Researcher: The target is a bacterial protein containing a YgjP-like metallopeptidase domain.

Its sequence, possibly just one domain, is: MSEVNSKNRFKQRVHEWAEKLDVQVVWLGVRPMKNKWASCSTEGHLNFNTELLDMDEPVWDYVIVHELLHFSVPNHGKLWKSLMRAHLGEYEACEKELRQKVQNKI

The starting minibinder is: QITLKEFFRKAQYYKNSSSLFNYFLEFFKKNEDLFDEEDLDKLVKFALKGRRGPFLRILEKIVNQ

Backbone model:
């Protein structure tokens, strides 16, 4: 059996979430990034940090849903938090872990 | 800007969960203070499950507080 390429699995997961959230992804990249895990343009151009490829699927889901929800909810207010909880359950542990990893790179 | 009661009356004309939730989002953006996190969690949960009936019942409870 061949191993599934982590980059391809990650991109597939992004598209699965995008379909679930009814978000159109215009362009999807996975590349090295400094001081951030993801970025999204108003035109639907998504980029994710290659360092995510070494992490577990719950971490992938957190970063993916975090970025995709900004297509409909631009801030981290009550609605954004409710949507995150509804899709992911408790998400704050992943958020804390990723924030600490960015700080440790400095 | 419409009242919560007015919003609830109009919300009942949206026959599917998706259009109802979109109409709620329009109201919510201008009226965030009317909804606490507990209410929002319930509303979002039923919207994502496509449960129009329970969604409207939560709105009705909020209106009648």
């Amino acid at each position: 059996m061949s191993e599934v390429n982590s980059k391809n699995r990650f991109k597939q997961r992004v598209h699965e979430w995008a379909e679930k959230l009814d978000v159109q992804v215009v362009w999807l990249g996975v590349r090295p990034m400094k001081n951030k895990w993801a970025s999204c343009s108003t035109e639907g151009h998504l980029n994710f940090n290659t360092e995510l490829l070494d992490m577990d699927e719950p971490v992938w889901d957190y970063v993916i849903v975090h970025e995709l929800l900004h297509f409909s909810v631009p801030n981290h207010g009550k609605l954004w938090k409710s949507l995150m909880r509804a899709h992911l359950g408790e998400y704050e542990a992943c958020e804390k872990e990723l924030r600490q990893k960015v700080q440790n790179k400095i | 800007q419409i009242t919560l009661k007015e919003f609830f009356r109009k919300a009942q004309y949206y026959k599917n969960s998706s259009s109802l939730f979109n109409y709620f989002l329009e109201f919510f953006k201008k009226n965030e203070d009317l909804f606490d996190e507990e209410d929002l969690d319930k509303l979002v949960k039923f919207a994502l499950k496509g449960r129009r009936g329970p969604f409207l019942r939560i709105l009705e409870k909020i209106v009648n507080q």

Where does it sit?

Modeller: Against a helical stretch of the target, where Leu79 and Leu83 form a hydrophobic patch among Lys78, Ser82, Arg85 and His87. The binder covers it with helices 2 and 3 and their connecting loop. All structures and binding outcomes here are computed predictions, with nothing measured.

Researcher: How does the binder fare with Leu25→Val and Leu40→Phe?

Modeller: Computed binding goes down sharply. Leu25 in helix 2 originally rests against target Leu79, and Leu40 in helix 3 against target Lys78 and Ser82. Valine may fall short, or phenylalanine may crowd the site, but the candidate cannot be placed reliably.

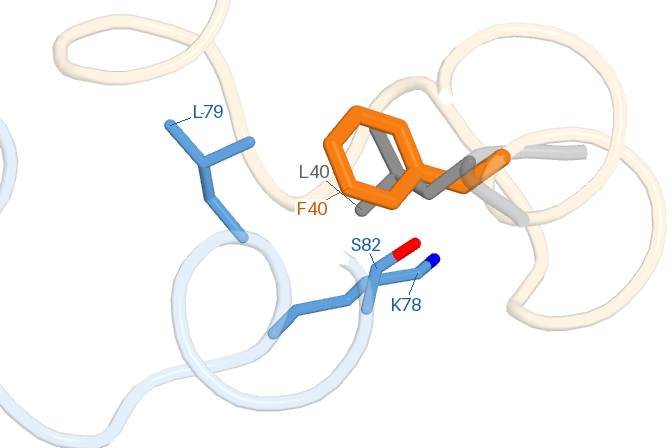
Leu40→Phe, with the old side chain gray, the new one orange, and target Lys78, Leu79 and Ser82 blue. Only one of the repeated predictions is pictured each time, with dashes for its possible hydrogen bonds; the text counts only contacts that most of the models share.

Researcher: What about Phe35→Asp with Asp41→Met?

Modeller: The modelled interaction gets much weaker, leaving no dependable arrangement. The backbone of loop residue Phe35 normally hydrogen-bonds to target Lys78. Asp41, in helix 3, hydrogen-bonds to target Ser82 and forms a salt bridge with target Arg85, polar chemistry that methionine cannot reproduce.

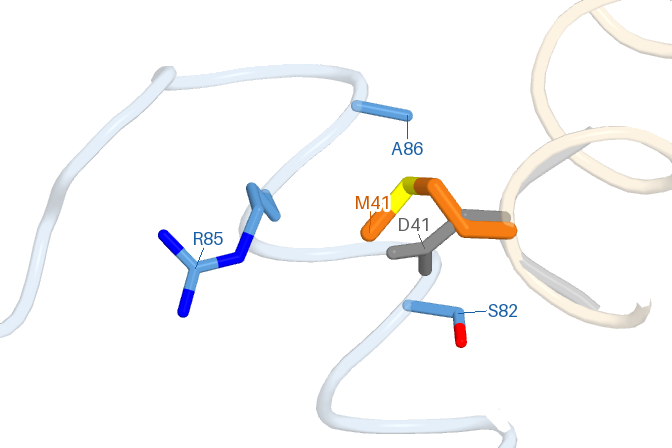
Asp41→Met beside target Ser82, Arg85 and Ala86.

Researcher: And Asp36→Pro with Val44→Glu?

Modeller: Computed binding drops steeply. Asp36 in the loop only grazes target Lys78, whereas Val44 in helix 3 nestles against target Ser82 and Leu83. Burying a charge there is probably costly, though proline could also distort the loop. The new contacts are uncertain.

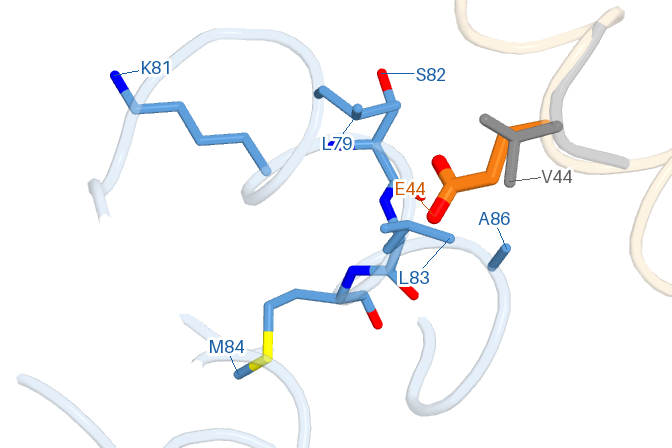
Val44→Glu overlaid on the earlier design's pose, near target Leu79, Ser82, Leu83 and Ala86.

Researcher: What do Lys10→Arg and Leu48→Ile do?

Modeller: Computed binding is essentially unchanged. Position 10, in helix 1, has no lasting target contact either way. In helix 3, Ile48 keeps leucine's contact with target His87 and adds target Ala86, while binder Leu40 reaches target Leu79. The extra contacts bring no clear benefit, so neither edit is kept.

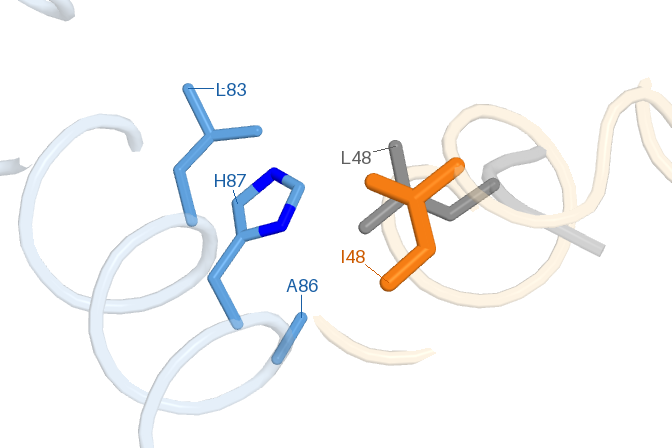
Leu48→Ile beside target Leu83, Ala86 and His87.

Researcher: How about Phe28→Ser and Leu40→Ala?

Modeller: They make the modelled interaction far weaker, and the binder's placement becomes unclear. Phe28 in helix 2 ordinarily lies against target Leu79. Both edits remove hydrophobic surface near that patch, plausibly leaving too little to cover it.

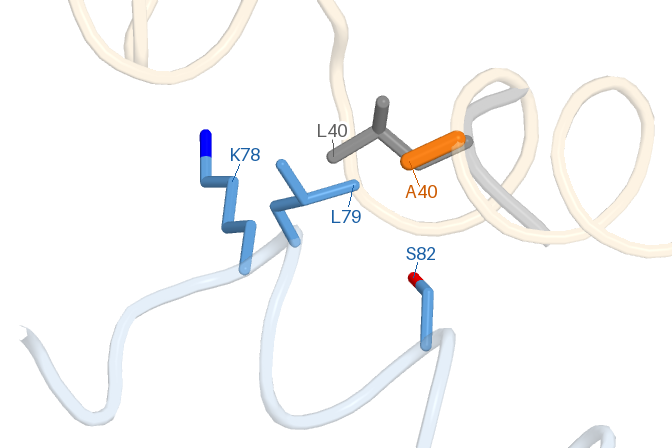
Leu40→Ala with target Lys78, Leu79 and Ser82.

Researcher: What happens with Phe35→Arg and Leu48→Phe?

Modeller: Computed binding falls a long way. Arginine puts a charge in place of the loop's aromatic ring, and phenylalanine may be too bulky beside target His87. Without a trustworthy complex, either explanation remains possible.

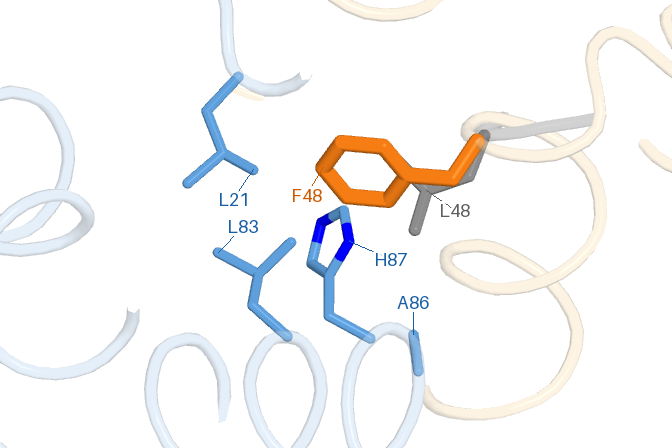
Leu48→Phe among target Leu21, Leu83, Ala86 and His87.

Researcher: And the candidate with Glu32→His and Asp41→Tyr?

Modeller: Its modelled interaction is weaker. Position 32, in helix 2, loses its backbone hydrogen bond to target Lys78. Tyr41 lies against target Arg85 and Ala86 and bonds through its backbone to target Ser82, but cannot form a salt bridge. Binder Glu38 also replaces Glu37 in pairing with that arginine. Reduced charge pairing may contribute.

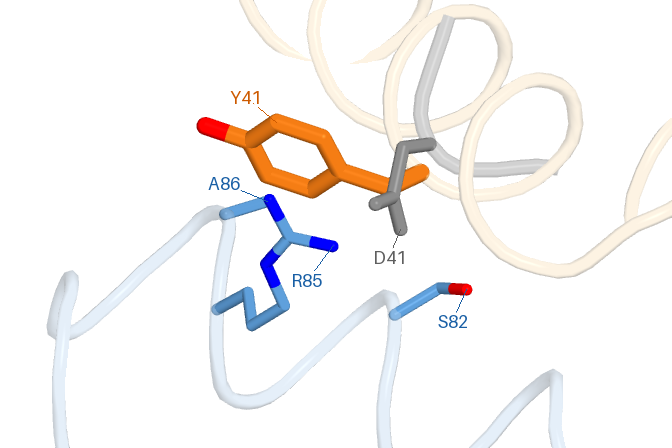
Asp41→Tyr beside target Ser82, Arg85 and Ala86.

Researcher: What comes of Glu37→Gln and Asp41→Gln?

Modeller: Computed binding goes down. Both helix 3 positions lose their salt bridges to target Arg85. Gln37 instead hydrogen-bonds to the target's Lys78 backbone and Ser82, while Gln41 still touches the arginine. Neutral amides apparently cannot make up for the missing negative charges.

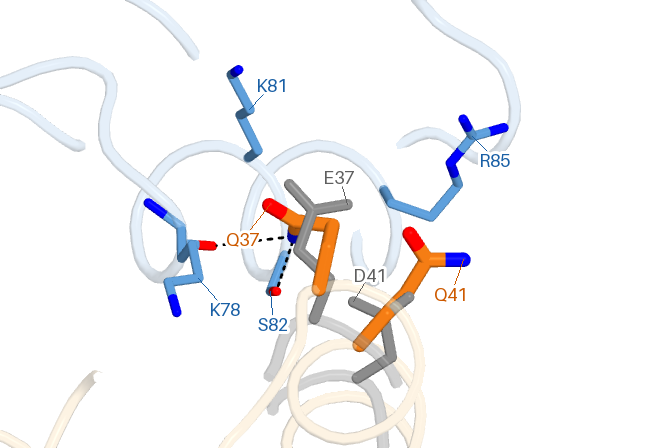
Glu37→Gln and Asp41→Gln with target Lys78, Lys81, Ser82 and Arg85.

Researcher: What about Phe28→Met with Asp41→His?

Modeller: The modelled interaction gets weaker. Methionine preserves hydrophobic character at the position facing target Leu79, but histidine lacks the negative charge suited to target Arg85. That is a plausible cause, although the new geometry is unreliable.

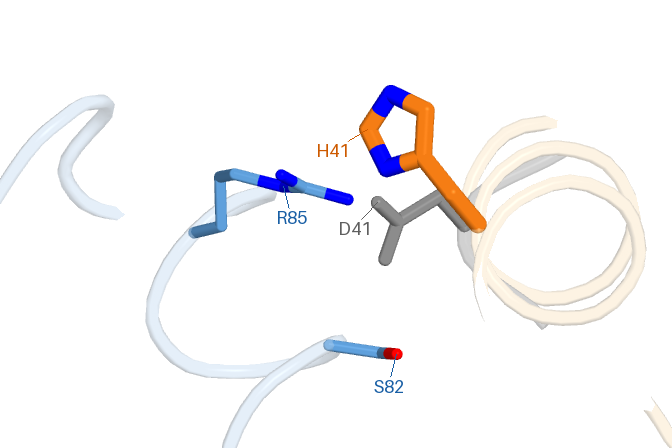
Asp41→His near target Ser82 and Arg85.

Researcher: And Leu48→Ile paired with Arg57→Glu?

Modeller: Computed binding stays about level. Ile48 again touches target Ala86 and His87, and binder Leu40 again reaches target Leu79. The charge reversal in helix 4 involves no persistent target contact. The starting sequence remains the best design so far.

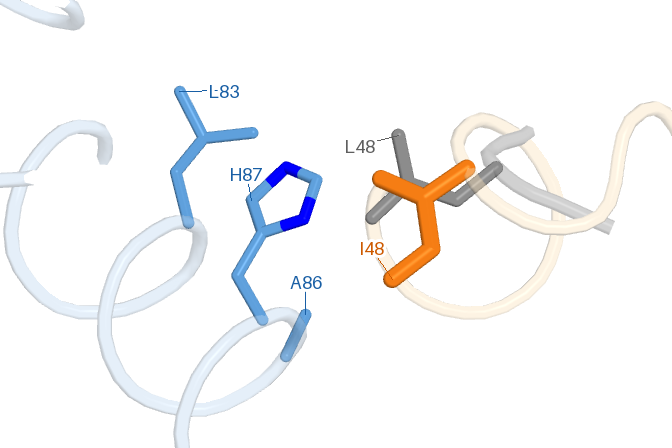
Leu48→Ile with target Leu83, Ala86 and His87.

Researcher: How do Gln12→Lys and Leu40→Met fare?

Modeller: The modelled interaction gets stronger, and both edits carry forward. Met40 lies against target Lys78 and Leu79, where leucine meets Lys78 and Ser82. Binder Lys29 gains a hydrogen bond to the target's Ser72 backbone and contact with its Leu79, while binder Glu32 meets target Gly77. Position 12 in helix 1 makes no regular contact, so a better fit by flexible methionine is the likelier cause, though it is not isolated.

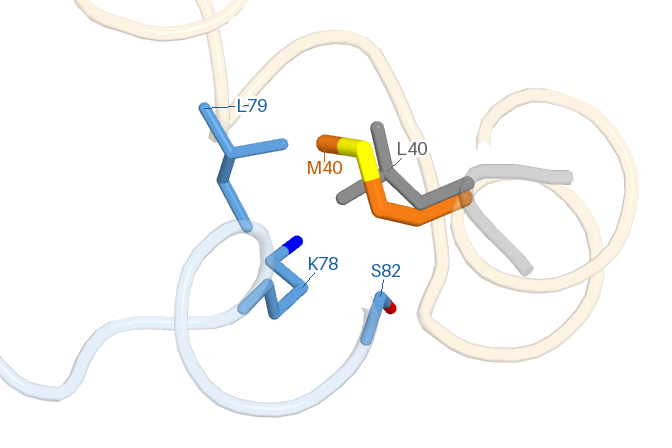
Leu40→Met beside target Lys78, Leu79 and Ser82.

Researcher: From there, what do Phe21→Leu and Glu32→Pro do?

Modeller: Computed binding goes down heavily. In helix 2, Leu21 loses phenylalanine's contact with target Leu83. Pro32 merely brushes target Lys78, giving up the hydrogen bonds there and the packing against target Gly77 and Leu79. Binder Lys29 also leaves target Leu79. Proline lacks a backbone amide hydrogen and may disturb the helix.

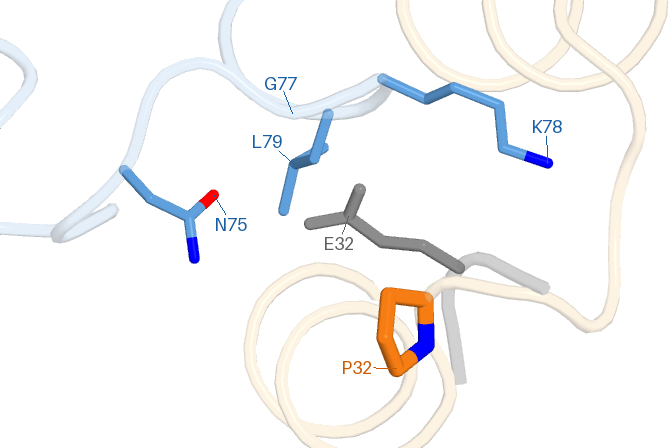
Glu32→Pro near target Asn75, Gly77, Lys78 and Leu79.

Researcher: What about Phe28→Glu and Asp41→Ile?

Modeller: This candidate's modelled interaction is far weaker, with no convincing placement. Both edits seem mismatched: a charge where the binder faces the target's hydrophobic Leu79, and a hydrocarbon where it faces the target's polar Ser82 and Arg85.

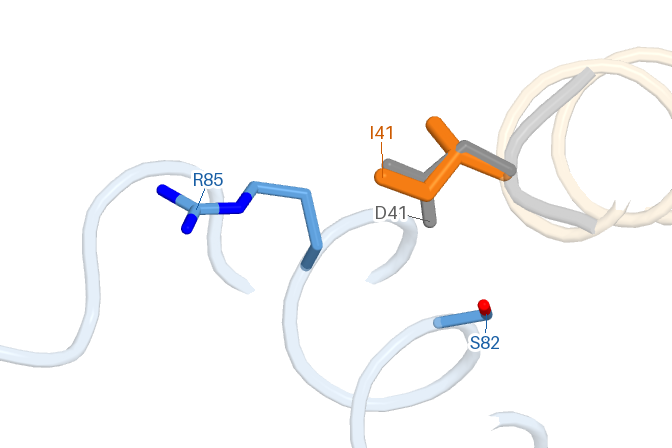
Asp41→Ile beside target Ser82 and Arg85.

Researcher: And Glu32→Phe with Asp36→Ile?

Modeller: There is a large fall in computed binding. Both edits remove acids near the target's positive Lys78, and phenylalanine's ring cannot replace glutamate's hydrogen bond to that residue's backbone. This reasoning is tentative because the new complex is poorly defined.

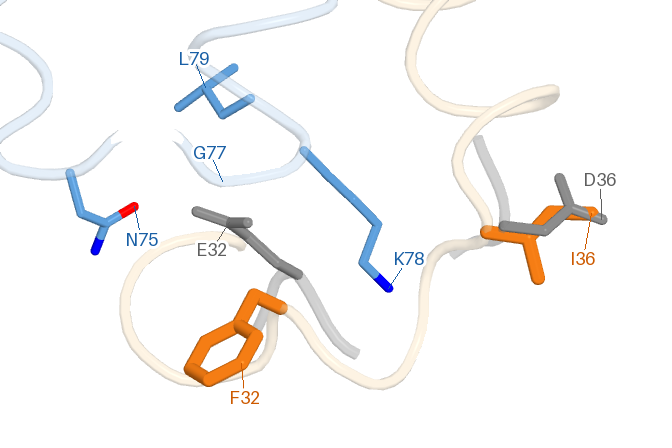
Glu32→Phe and Asp36→Ile with target Asn75, Gly77, Lys78 and Leu79.

Researcher: What follows from Lys29→Phe and Val44→Leu?

Modeller: The modelled interaction weakens greatly, and the binder's position is uncertain. Phenylalanine in helix 2 cannot supply lysine's hydrogen bond to the target's Ser72 backbone. Leucine may also overfill valine's space against target Ser82 and Leu83.

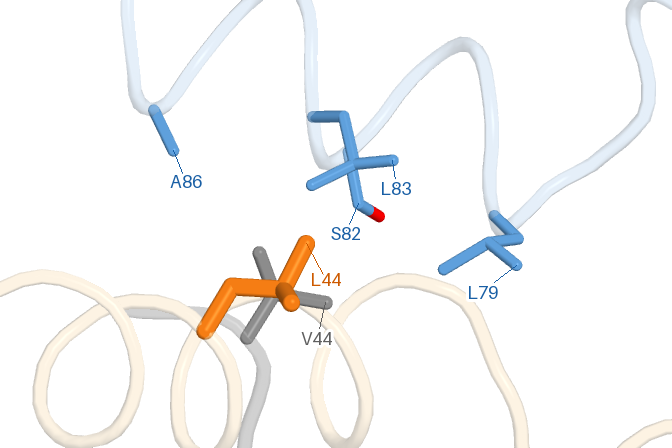
Val44→Leu among target Leu79, Ser82, Leu83 and Ala86.

Researcher: How about Phe28→Ala and Leu48→Val?

Modeller: Computed binding goes up, making this the best design so far. Ala28 still touches target Leu79, and Val48 meets target Ala86 as well as His87. Binder Glu32 gains a hydrogen bond to the target's Leu79 backbone, although binder Lys29 and Glu37 lose packing against target Leu79 and Arg85, respectively. Smaller nonpolar side chains may let the helices settle better, but neither edit can take sole credit.

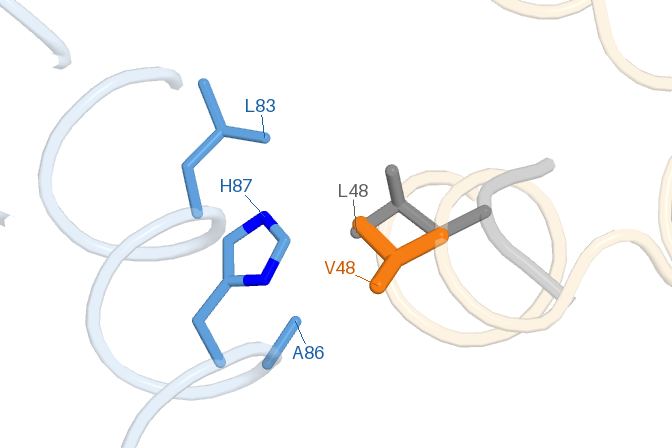
Leu48→Val beside target Leu83, Ala86 and His87.

Researcher: What do Ser18→Lys and Pro54→Glu do?

Modeller: They strengthen the modelled interaction, and both are kept. Ser18 in helix 2 has no consistent target partner, whereas the longer, positive lysine reaches Asp22 in a target loop and forms a salt bridge. That probably explains the gain, though position 54 in helix 4 could contribute without a lasting contact.

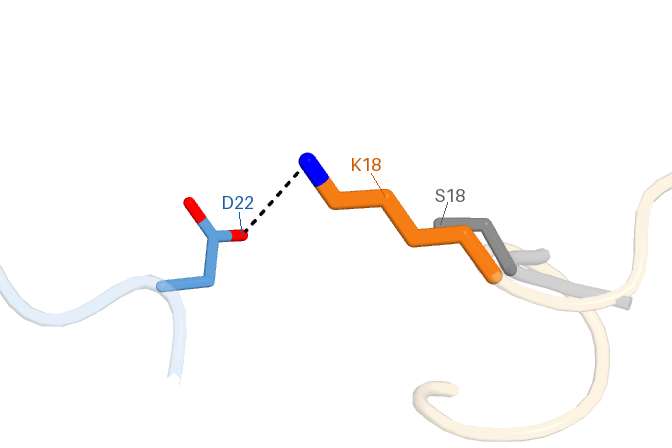
Ser18→Lys with target Asp22.

Researcher: And Ser19→Pro with Leu25→Ile?

Modeller: Computed binding hardly moves, so neither edit is retained. Position 19 in helix 2 stays out of regular contact. Ile25 keeps target Leu79 and adds target Leu83, while binder Glu32 gains packing against target Lys78. The contacts do not explain why no benefit follows.

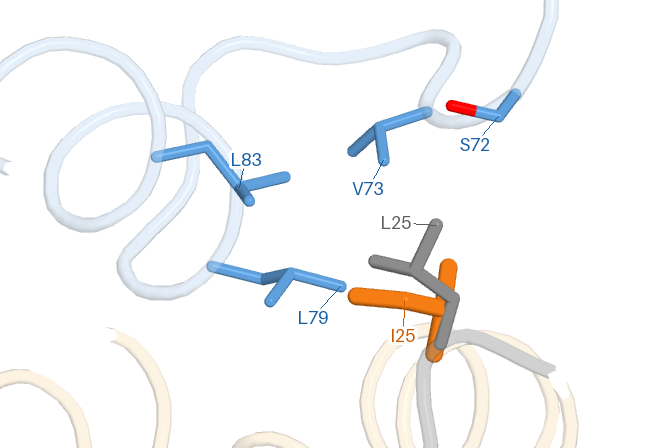
Leu25→Ile among target Ser72, Val73, Leu79 and Leu83.

Researcher: Which design is best overall?

Modeller: The one carrying Gln12→Lys, Ser18→Lys, Phe28→Ala, Leu40→Met, Leu48→Val and Pro54→Glu. Its modelled interaction is far stronger than the starting design's, and its interface is predicted with confidence.

Its sequence is: QITLKEFFRKAKYYKNSKSLFNYFLEFAKKNEDLFDEEDMDKLVKFAVKGRRGEFLRILEKIVNQ

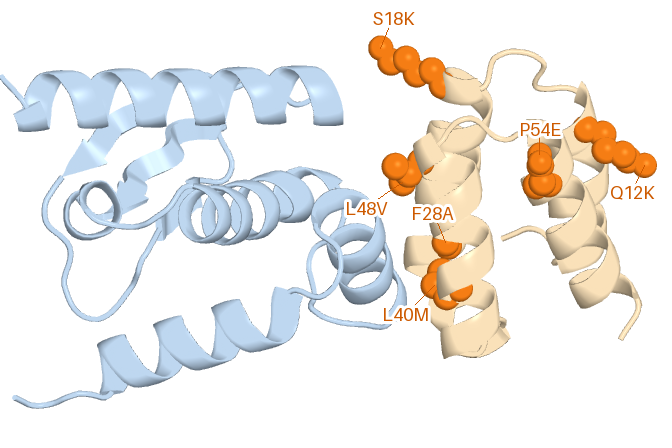
The final complex, with the target pale blue, the binder pale orange, and side chains differing from the start as orange spheres.

Researcher: What does this target want from a binder?

Modeller: The predictions favor a closely fitted nonpolar center. Binder Phe21, Leu25, Ala28, Met40 and Val44 cover target Leu79 and Leu83, while binder Val48 meets target Ala86 and His87. Fit appears to matter more than bulk, with flexible methionine at 40 and small side chains at 28 and 48.

Around that center, they favor complementary polar groups: acids at binder positions 37 and 41 for target Arg85, lysine at 18 for target Asp22, and lysine at 29 for the target's Ser72 backbone. Binder Glu32 and the backbone of Phe35 supply hydrogen bonds to target Lys78.

They argue against removing the acids at binder positions 32, 37 and 41, putting polar side chains at 28 or a charge at 44, and adding aromatic bulk at 40 or 48. Because the edits come in pairs, each of these single-position preferences remains an inference.